# Side-chain replacements in a nanobody against a putative pterin-4-alpha-carbinolamine dehydratase

The target is a putative pterin-4-alpha-carbinolamine dehydratase from Sphaerotilaceae, or possibly one domain of it. The site is a mostly helical surface assembled from three stretches of the chain, and the binder is a 124-residue nanobody (VHH).

Target sequence: MNLLLAQCTPQREPIPAEQLPTWLGQVPGWQPDAENKLIARAFRFENFYQTMAFVNAVAELAHAQDHHPDLMVSYGACTVSFSTHSAKGLTSNDFICAAQVSALPEAEAAQ

Starting nanobody: AVQLQASGGGFVQPGGSLRLSCAASGFTFIIYSMGWFRQAPGKEREFVSYISGNGDTTYYEDSVKGRFTISRDNSKNTVYLQMNSLRAEDTATYYCAAGLRAGRLRNPDGVRYWGQGTQVTVSS

The two are predicted to dock like this:
């Protein structure tokens, strides 16, 4: 699957644990939690204008995919977390969105 | 830096054809929907056409439908507008545009990045 071209679809089952290393290899910089229920990446910026430009780009992407992250935003940082609540874990949707967030120009501006 | 460089404009007689190109750099082209807007002197910038990132969805403003064709080449990071059967009313500066949501590209508010523009003049 080319994650950059993929569209999120309704998912009810999590990715099997033995497959997660392959998926994680496609999204460098994203880290799973201890229970493999979410993936997250922190992005750092020089100022709040850059931070919010990134946050707004993520919001547009989430709307396009109809799959939304949790966001922790401060002056110069944003942590993006994806999980699939209906699957009680990680699905292809989480990796599709993570890859596309990493590909945003605003993500390239991050430290 | 993000850049959208439009080219291919010029002078043409009514009924003629032009092909516009817009070369993109500074972002991952394939996740962006691309579009064209135009602006005649003294008028608001108006929507012309858009194409989704994978190229599967296209949409045209009614006055250009059947005459204009939008396409993209993701290997060249380029979007095109083939304009056939040109009319005097098509005279405008044409701007390429990029946004994450294809449907939002019908409105300037949905545009994330604008190109500089290329002039198309249709006259006898």
């Amino acid at each position: 699957m080319n994650l950059l071209l993929a569209q999120c679809t309704p998912q009810r089952e999590p990715i099997p644990a033995e497959q997660l290393p392959t998926w994680l290899g496609q999204v460098p910089g994203w880290q799973p939690d201890a229970e493999n229920k979410l993936i997250a990446r922190a992005f750092r910026f020089e100022n709040f204008y850059q931070t919010m430009a990134f946050v707004n780009a993520v919001a547009e992407l989430a709307h396009a995919q109809d799959h939304h992250p949790d966001l922790m935003v401060s002056y110069g940082a944003c942590t993006v977390s994806f999980s699939t609540h209906s699957a009680k874990g990680l699905t292809s949707n989480d990796f599709i969105c993570a890859a596309q967030v990493s590909a945003l120009p605003e993500a390239e501006a991050a430290q | 830096a993000v850049q959208l460089q439009a080219s291919g404009g010029g002078f043409v007689q009514p009924g003629g054809s032009l092909r516009l190109s817009c070369a993109a750099s500074g972002f991952t082209f394939i996740i962006y929907s691309m579009g064209w807007f135009r602006q005649a002197p003294g008028k608001e910038r108006e929507f012309v056409s858009y194409i989704s990132g994978n190229g599967d969805t296209t949409y045209y403003e009614d006055s250009v439908k059947g005459r204009f064709t939008i396409s993209r080449d993701n290997s060249k990071n380029t979007v095109y507008l083939q304009m056939n059967s040109l009319r005097a009313e098509d005279t405008a500066t044409y701007y390429c545009a990029a946004g994450l949501r294809a449907g939002r590209l019908r409105n300037p508010d949905g545009v994330r990045y604008w190109g500089q523009g290329t002039q198309v003049t249709v006259s006898s």

Numbering runs sequentially along each chain, without an antibody scheme. Near its N-terminus, the target contributes helical Leu4 and Leu5, followed by loop residues Ala6 and Gln7. A central helical stretch supplies Ala57, Glu60, Leu61, His63, Ala64 and Gln65. Toward the C-terminus come Gln100, Ala103, Pro105 and Glu106 in helices, and Leu104 in a loop.

Every structure and outcome here reflects a computational prediction of the interface, and none is a laboratory measurement. Each mutant carries one or more replacements in the nanobody and is compared with the baseline, the best design up to that point. The first baseline is the starting nanobody, which cannot be placed on the target with confidence.

## 1. I31M and G53R

The first mutant combines I31M in CDR1 with G53R in CDR2, and it is far superior by the score. The nanobody now has a defined position. Its Met31 rests against target Leu4, Gln100 and Ala103, bridging the two ends of the target chain, while its Arg53 hydrogen-bonds to the backbone of target Leu4, Leu5 and Ala6.

Unbranched, flexible methionine may settle among those residues more easily than isoleucine. Arginine offers reach and several hydrogen-bond donors, which suit the carbonyls typically exposed where a helix ends. Since the replacements arrive together, neither can take the credit alone. Both go into the baseline.

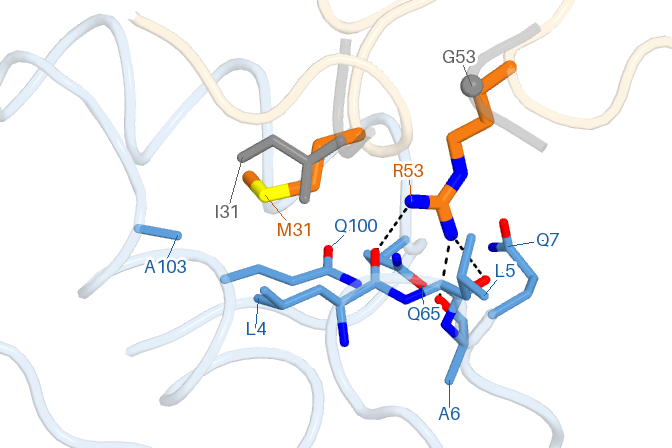
I31M and G53R, with old side chains in gray, new ones in orange, and target Leu4 to Gln7, Gln65, Gln100 and Ala103 in blue. Dashes in these pictures mark polar contacts in a single prediction; the text follows the consensus of the predictions, so the two can differ.

## 2. I30P

Next door in CDR1, I30P is predicted to be beneficial. Binder Ile30 lies against target Leu4 and Leu5, whereas Pro30 keeps only Leu5, and binder Arg53 also gives up its hydrogen bond to target Leu4. The contacts therefore do not explain the gain. Proline restricts the backbone and may hold CDR1 in a useful shape. Pro30 joins Met31 and Arg53 in the baseline.

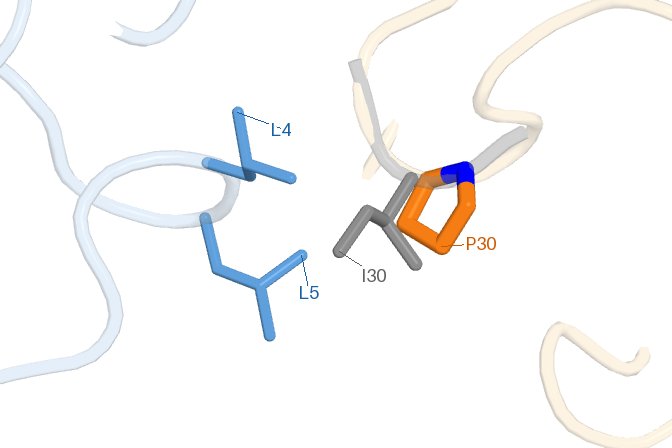
I30P beside target Leu4 and Leu5.

## 3. R101D

Reversing a CDR3 charge with R101D gives a mutant that is inferior by the score. Binder Arg101 lies along target Glu60, His63 and Ala64 and forms a salt bridge with Glu60. Asp101 only grazes His63 and Ala64. Aspartate is probably too short to cover this helical surface, and it cannot form an ion pair with glutamate. The baseline keeps Arg101.

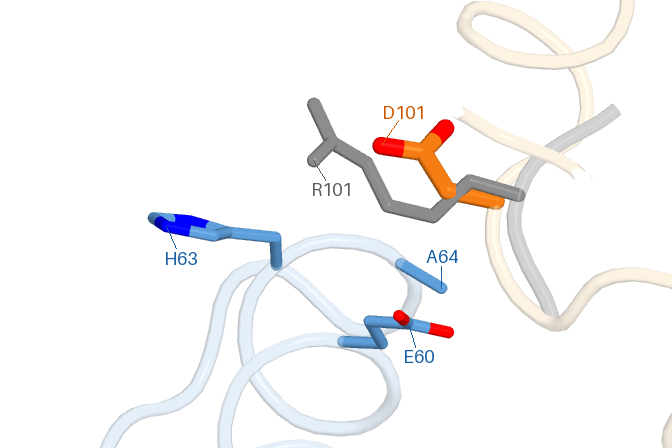
R101D with target Glu60, His63 and Ala64.

## 4. R104H

R104H, also in CDR3, is predicted to be deleterious. Binder Arg104 makes only glancing contact with target Glu60, and His104 has no lasting contact at all. A long, positive side chain near that acid may help electrostatically even without a salt bridge, which a shorter, mostly neutral histidine would do less well. Arg104 stays.

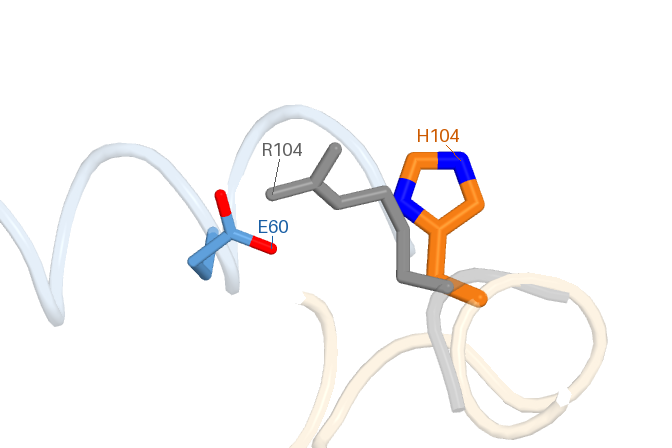
R104H and target Glu60.

## 5. D109E

The CDR3 replacement D109E is predicted to be about neutral. Neither Asp109 nor Glu109 of the binder engages the target consistently, so adding a methylene while keeping the charge plausibly changes little at the interface. The replacement is not carried forward.

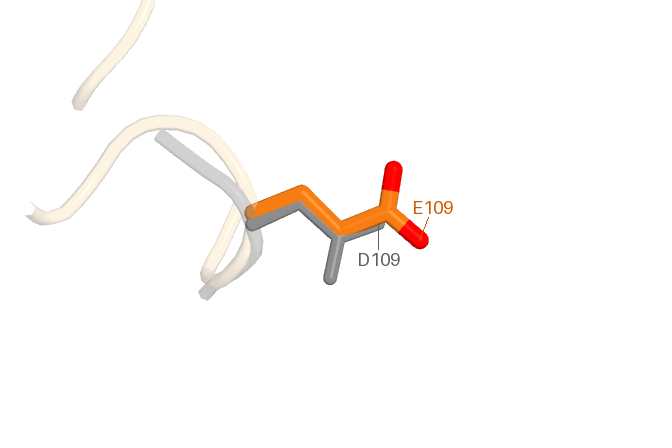
D109E, with no target residue near enough to draw.

## 6. G26P

With G26P in CDR1, the mutant is far inferior by the score. Binder Gly26 merely brushes target Pro105, yet the proline mutant has no reliable placement. So small a contact seems unlikely to account for the loss. Glycine can adopt backbone angles forbidden to proline, so a distorted start to CDR1 is a likelier cause. The baseline retains Gly26.

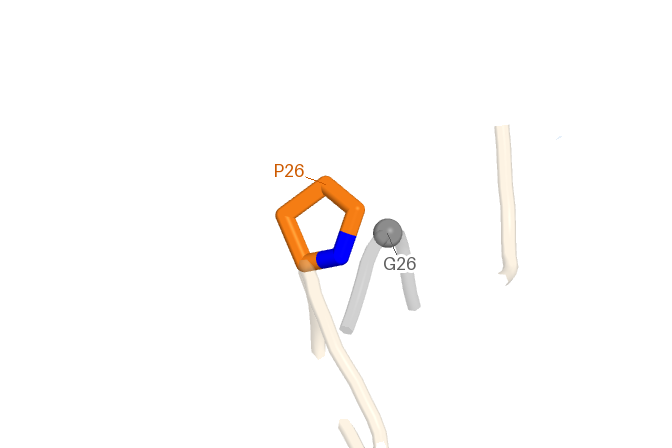
G26P, with the mutant laid onto the earlier design's pose and no target residue close enough to draw.

## 7. R101F

Placing an aromatic ring in CDR3 through R101F is predicted to be strongly deleterious. Where binder Arg101 covers target Glu60, His63 and Ala64, the mutant yields no convincing complex. Phenylalanine has bulk but neither charge nor side-chain hydrogen-bond donors, which suggests that filling the space beside Glu60 is not enough. The baseline is unchanged.

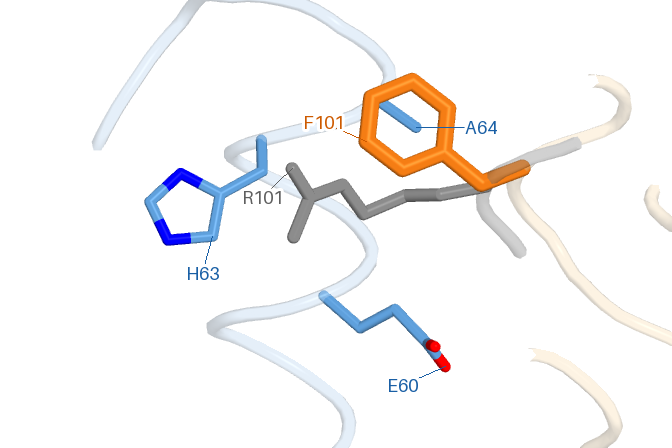
R101F alongside target Glu60, His63 and Ala64.

## 8. Y32L

Y32L in CDR1 comes out far inferior by the score. Binder Tyr32 only skims target Leu104 and Pro105, but with leucine there the position of the whole nanobody becomes uncertain. Those light contacts do not explain such a large effect. The flat ring may support the neighbouring binding loops in a way that branched leucine cannot. Tyr32 is kept.

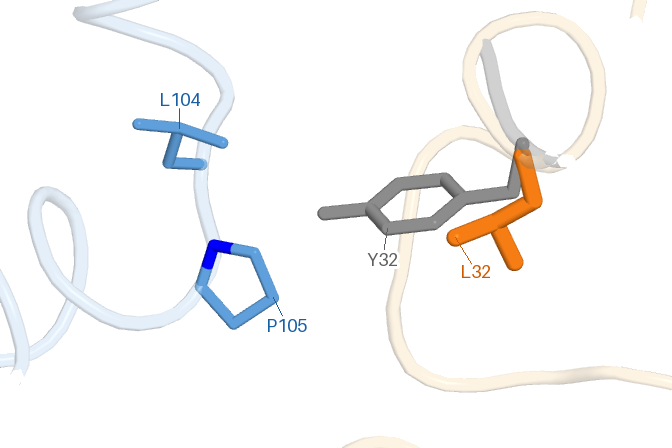
Y32L near target Leu104 and Pro105.

## 9. Y32R and R101K

Together, Y32R in CDR1 and R101K in CDR3 are predicted to be highly deleterious. In the baseline, binder Tyr32 sits at the edge of target Leu104 and Pro105, and binder Arg101 pairs with target Glu60 while covering His63 and Ala64. The double mutant has no dependable binding geometry.

Lysine preserves the charge at position 101 but lacks arginine's flat guanidinium group, and arginine brings a charge to position 32. Either could be responsible, so this does not show whether Lys101 alone would be tolerated. Neither is adopted.

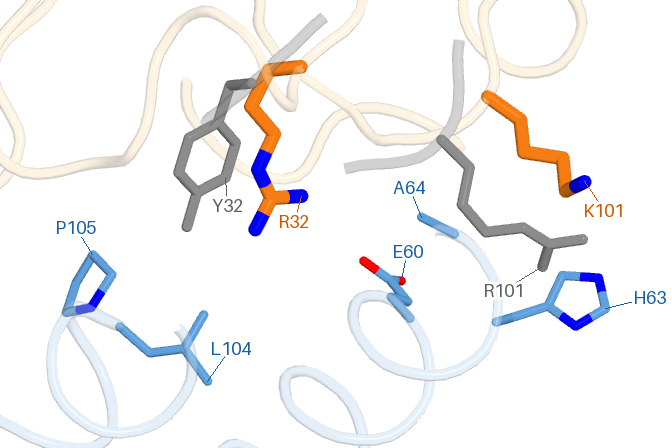
Y32R and R101K with target Glu60, His63, Ala64, Leu104 and Pro105.

## 10. R101L

By the score, the CDR3 mutant R101L is far inferior to the baseline. Binder Leu101 still sits against target His63 and Ala64, as arginine does, but both the packing and the salt bridge with target Glu60 are gone. Nonpolar contact with those two residues is apparently a poor substitute for arginine's full set of interactions. Arg101 remains.

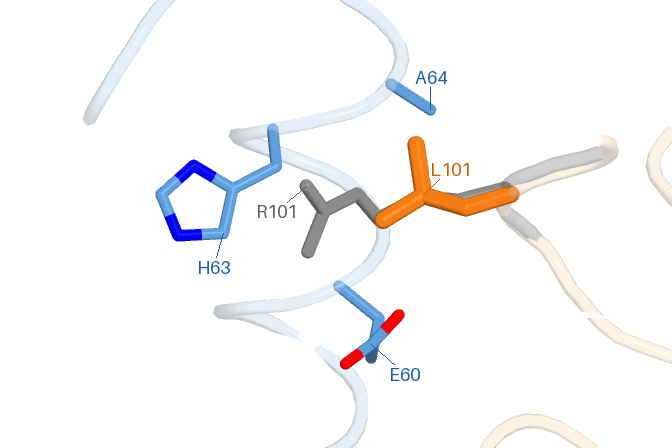
R101L shown with target Glu60, His63 and Ala64.

## 11. R112K and Y113R

At the end of CDR3, the pair R112K and Y113R is predicted to be strongly deleterious. Binder Arg112 leans on target Ala57 and forms a salt bridge with target Glu106, to which binder Tyr113 also hydrogen-bonds. With both replaced, the nanobody cannot be positioned reliably.

Both new side chains could in principle pair with glutamate, so complementary charge alone seems insufficient here. The loss cannot be divided between the two replacements, and both are discarded.

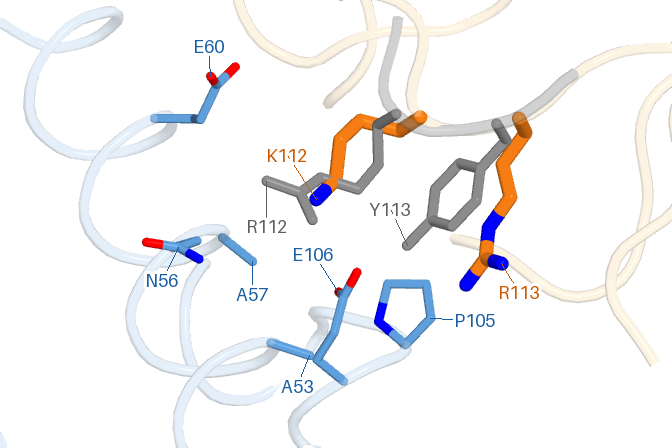
R112K and Y113R with target Ala53, Asn56, Ala57, Glu60, Pro105 and Glu106.

## 12. R101V

R101V in CDR3 leaves the design far inferior by the score. The baseline's contacts from Arg101 to target Glu60, His63 and Ala64 give way to an ill-defined complex. Valine is short, branched and nonpolar, so it presumably supplies neither the reach nor the polar end that this patch favors. The baseline stands.

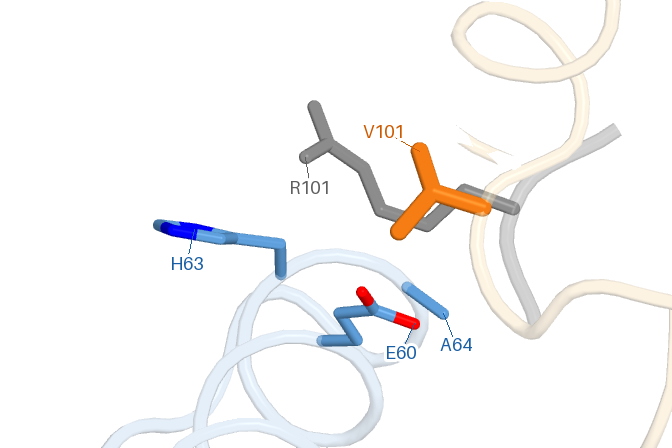
R101V next to target Glu60, His63 and Ala64.

## 13. R112K

On its own, the CDR3 replacement R112K is predicted to be deleterious. Binder Lys112 keeps the salt bridge with target Glu106 but loses arginine's contact with target Ala57. The changes spread further: binder Val2 comes off target Pro105, binder Met31 comes off target Leu4, and binder Tyr113 loses its hydrogen bond to Glu106. Meanwhile, binder Arg104 gains a salt bridge with target Glu60.

One reading is that holding the Glu106 pairing with a shorter side chain shifts the nanobody at the expense of other contacts. The loss is milder than in mutant 11, which suggests that Y113R adds harm there. Lys112 is not retained.

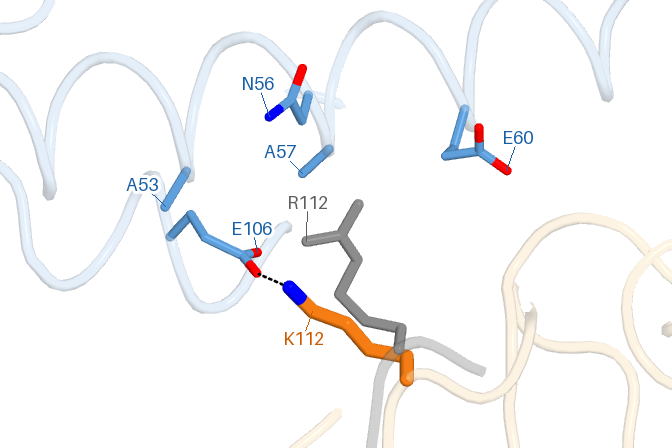
R112K among target Ala53, Asn56, Ala57, Glu60 and Glu106.

## 14. P30A and R53L

Combining P30A in CDR1 with R53L in CDR2 produces a mutant far inferior by the score. Binder Pro30 rests on target Leu5, which Ala30 scarcely reaches. Binder Arg53 hydrogen-bonds to the backbone of target Leu5 and Ala6, whereas Leu53 makes only a faint contact with target Gln7. Both holds on the target's N-terminal segment loosen at once, so their effects cannot be separated here. Neither replacement is kept.

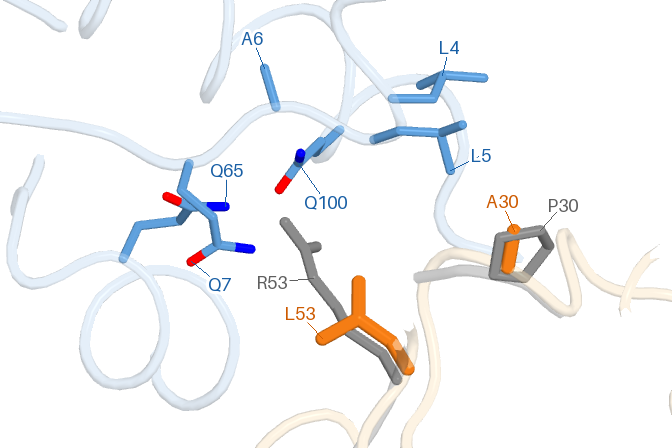
P30A and R53L with target Leu4 to Gln7, Gln65 and Gln100.

## 15. R53L

Made alone in CDR2, R53L is predicted to be severely deleterious. Leucine's side chain cannot donate the hydrogen bonds that binder Arg53 makes to the backbone of target Leu5 and Ala6, and no trustworthy arrangement of the complex emerges. This replacement is thus enough for a large loss even with Pro30 present, which points to those bonds as an anchor. The cost of P30A alone remains unknown, and Arg53 stays.

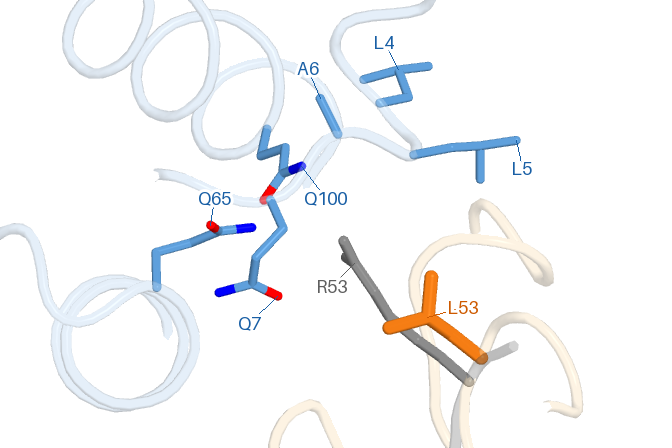
R53L beside target Leu4 to Gln7, Gln65 and Gln100.

## 16. Y32F

Y32F removes a hydroxyl from CDR1, and the result is inferior by the score. Binder Phe32 does not maintain tyrosine's light contact with target Leu104 and Pro105. The loss is smaller than with leucine, suggesting that both the ring and the hydroxyl contribute, although no hydrogen bond to the target accounts for the hydroxyl's role. The baseline keeps Tyr32.

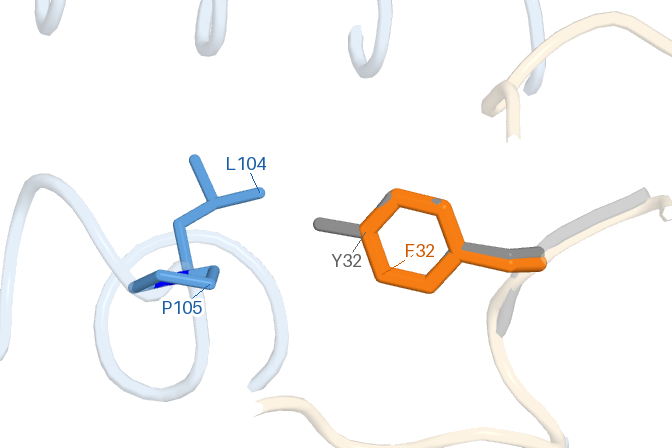
Y32F with target Leu104 and Pro105.

## 17. R112A

Shortening a CDR3 side chain with R112A is predicted to be beneficial. Binder Arg112 contacts target Ala57 and pairs with target Glu106, while Ala112 has no persistent contact with the target, so the contacts alone do not explain the improvement.

An exposed salt bridge can yield little once the costs of shedding water and immobilizing a long side chain are paid. Alanine may also let CDR3 settle without accommodating a long, charged residue, which would fit its ranking above both arginine and lysine. Ala112 enters the baseline.

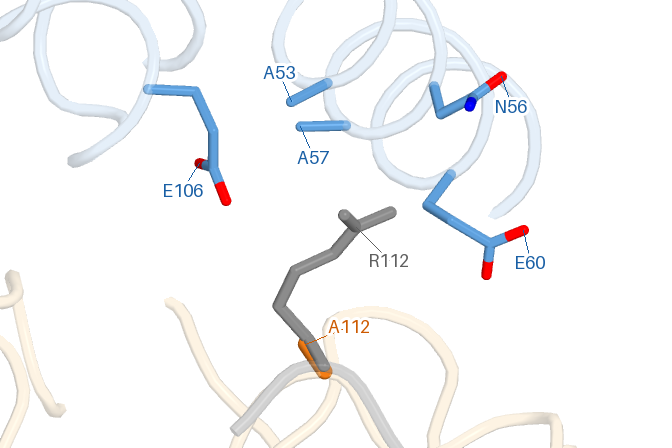
R112A with target Ala53, Asn56, Ala57, Glu60 and Glu106.

## 18. R101W

Against this baseline, the CDR3 mutant R101W is far inferior by the score. Binder Arg101 spans target Glu60, His63 and Ala64, but with tryptophan the nanobody finds no clear seat. Like phenylalanine, leucine and valine, tryptophan is largely hydrophobic and cannot form the Glu60 salt bridge.

Aspartate also loses that bridge, yet costs less against its own baseline, so the bridge cannot be the whole explanation. The position may favor polarity as well as arginine's particular fit. Trp101 is not adopted.

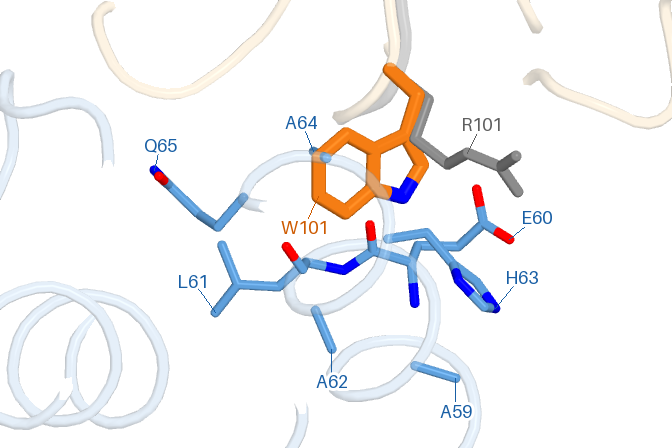
R101W, with the mutant laid onto the earlier design's pose and target Ala59 through Gln65 drawn.

## The resulting design

The best design of the run carries I30P, I31M, G53R and R112A. It is far superior to the starting nanobody by the score, and its interface is predicted with moderate confidence.

Final nanobody: AVQLQASGGGFVQPGGSLRLSCAASGFTFPMYSMGWFRQAPGKEREFVSYISRNGDTTYYEDSVKGRFTISRDNSKNTVYLQMNSLRAEDTATYYCAAGLRAGRLRNPDGVAYWGQGTQVTVSS

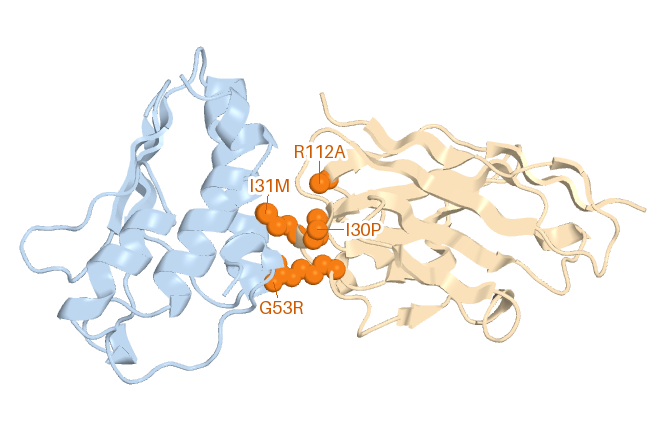
The whole final complex, with the target in pale blue, the binder in pale orange and side chains that differ from the start as orange spheres.

## What this target wants from a binder

At the target's N-terminal segment, the predictions favor a long hydrogen-bond donor at binder position 53, where arginine reaches the backbone of target Leu5 and Ala6. Nearby, they favor proline over isoleucine at binder position 30, against target Leu5. Flexible, nonpolar binder Met31 fits among target Leu4, Gln100 and Ala103, although its contribution is never isolated.

On the central helix, the preferred residue at binder position 101 is arginine, which both covers target His63 and Ala64 and pairs with Glu60. Binder Leu100 adds packing against target Glu60 and Leu61, and arginine is favored over histidine at binder position 104. Toward the target's C-terminus, binder Val2 in the framework and Phe27 in CDR1 offer nonpolar surfaces to target Pro105, while binder Tyr113 hydrogen-bonds to target Glu106. The roles of Val2, Phe27 and Leu100 rest on modelled contacts alone.

The predictions disfavor hydrophobic residues or aspartate at binder position 101, leucine at 53 and proline at 26, and they prefer tyrosine to phenylalanine or leucine at 32. Light contact is therefore no assurance that a residue can be replaced. Nor is every salt bridge worth keeping: at binder position 112, the predictions favor a small alanine over arginine or lysine, even though both of those pair with target Glu106.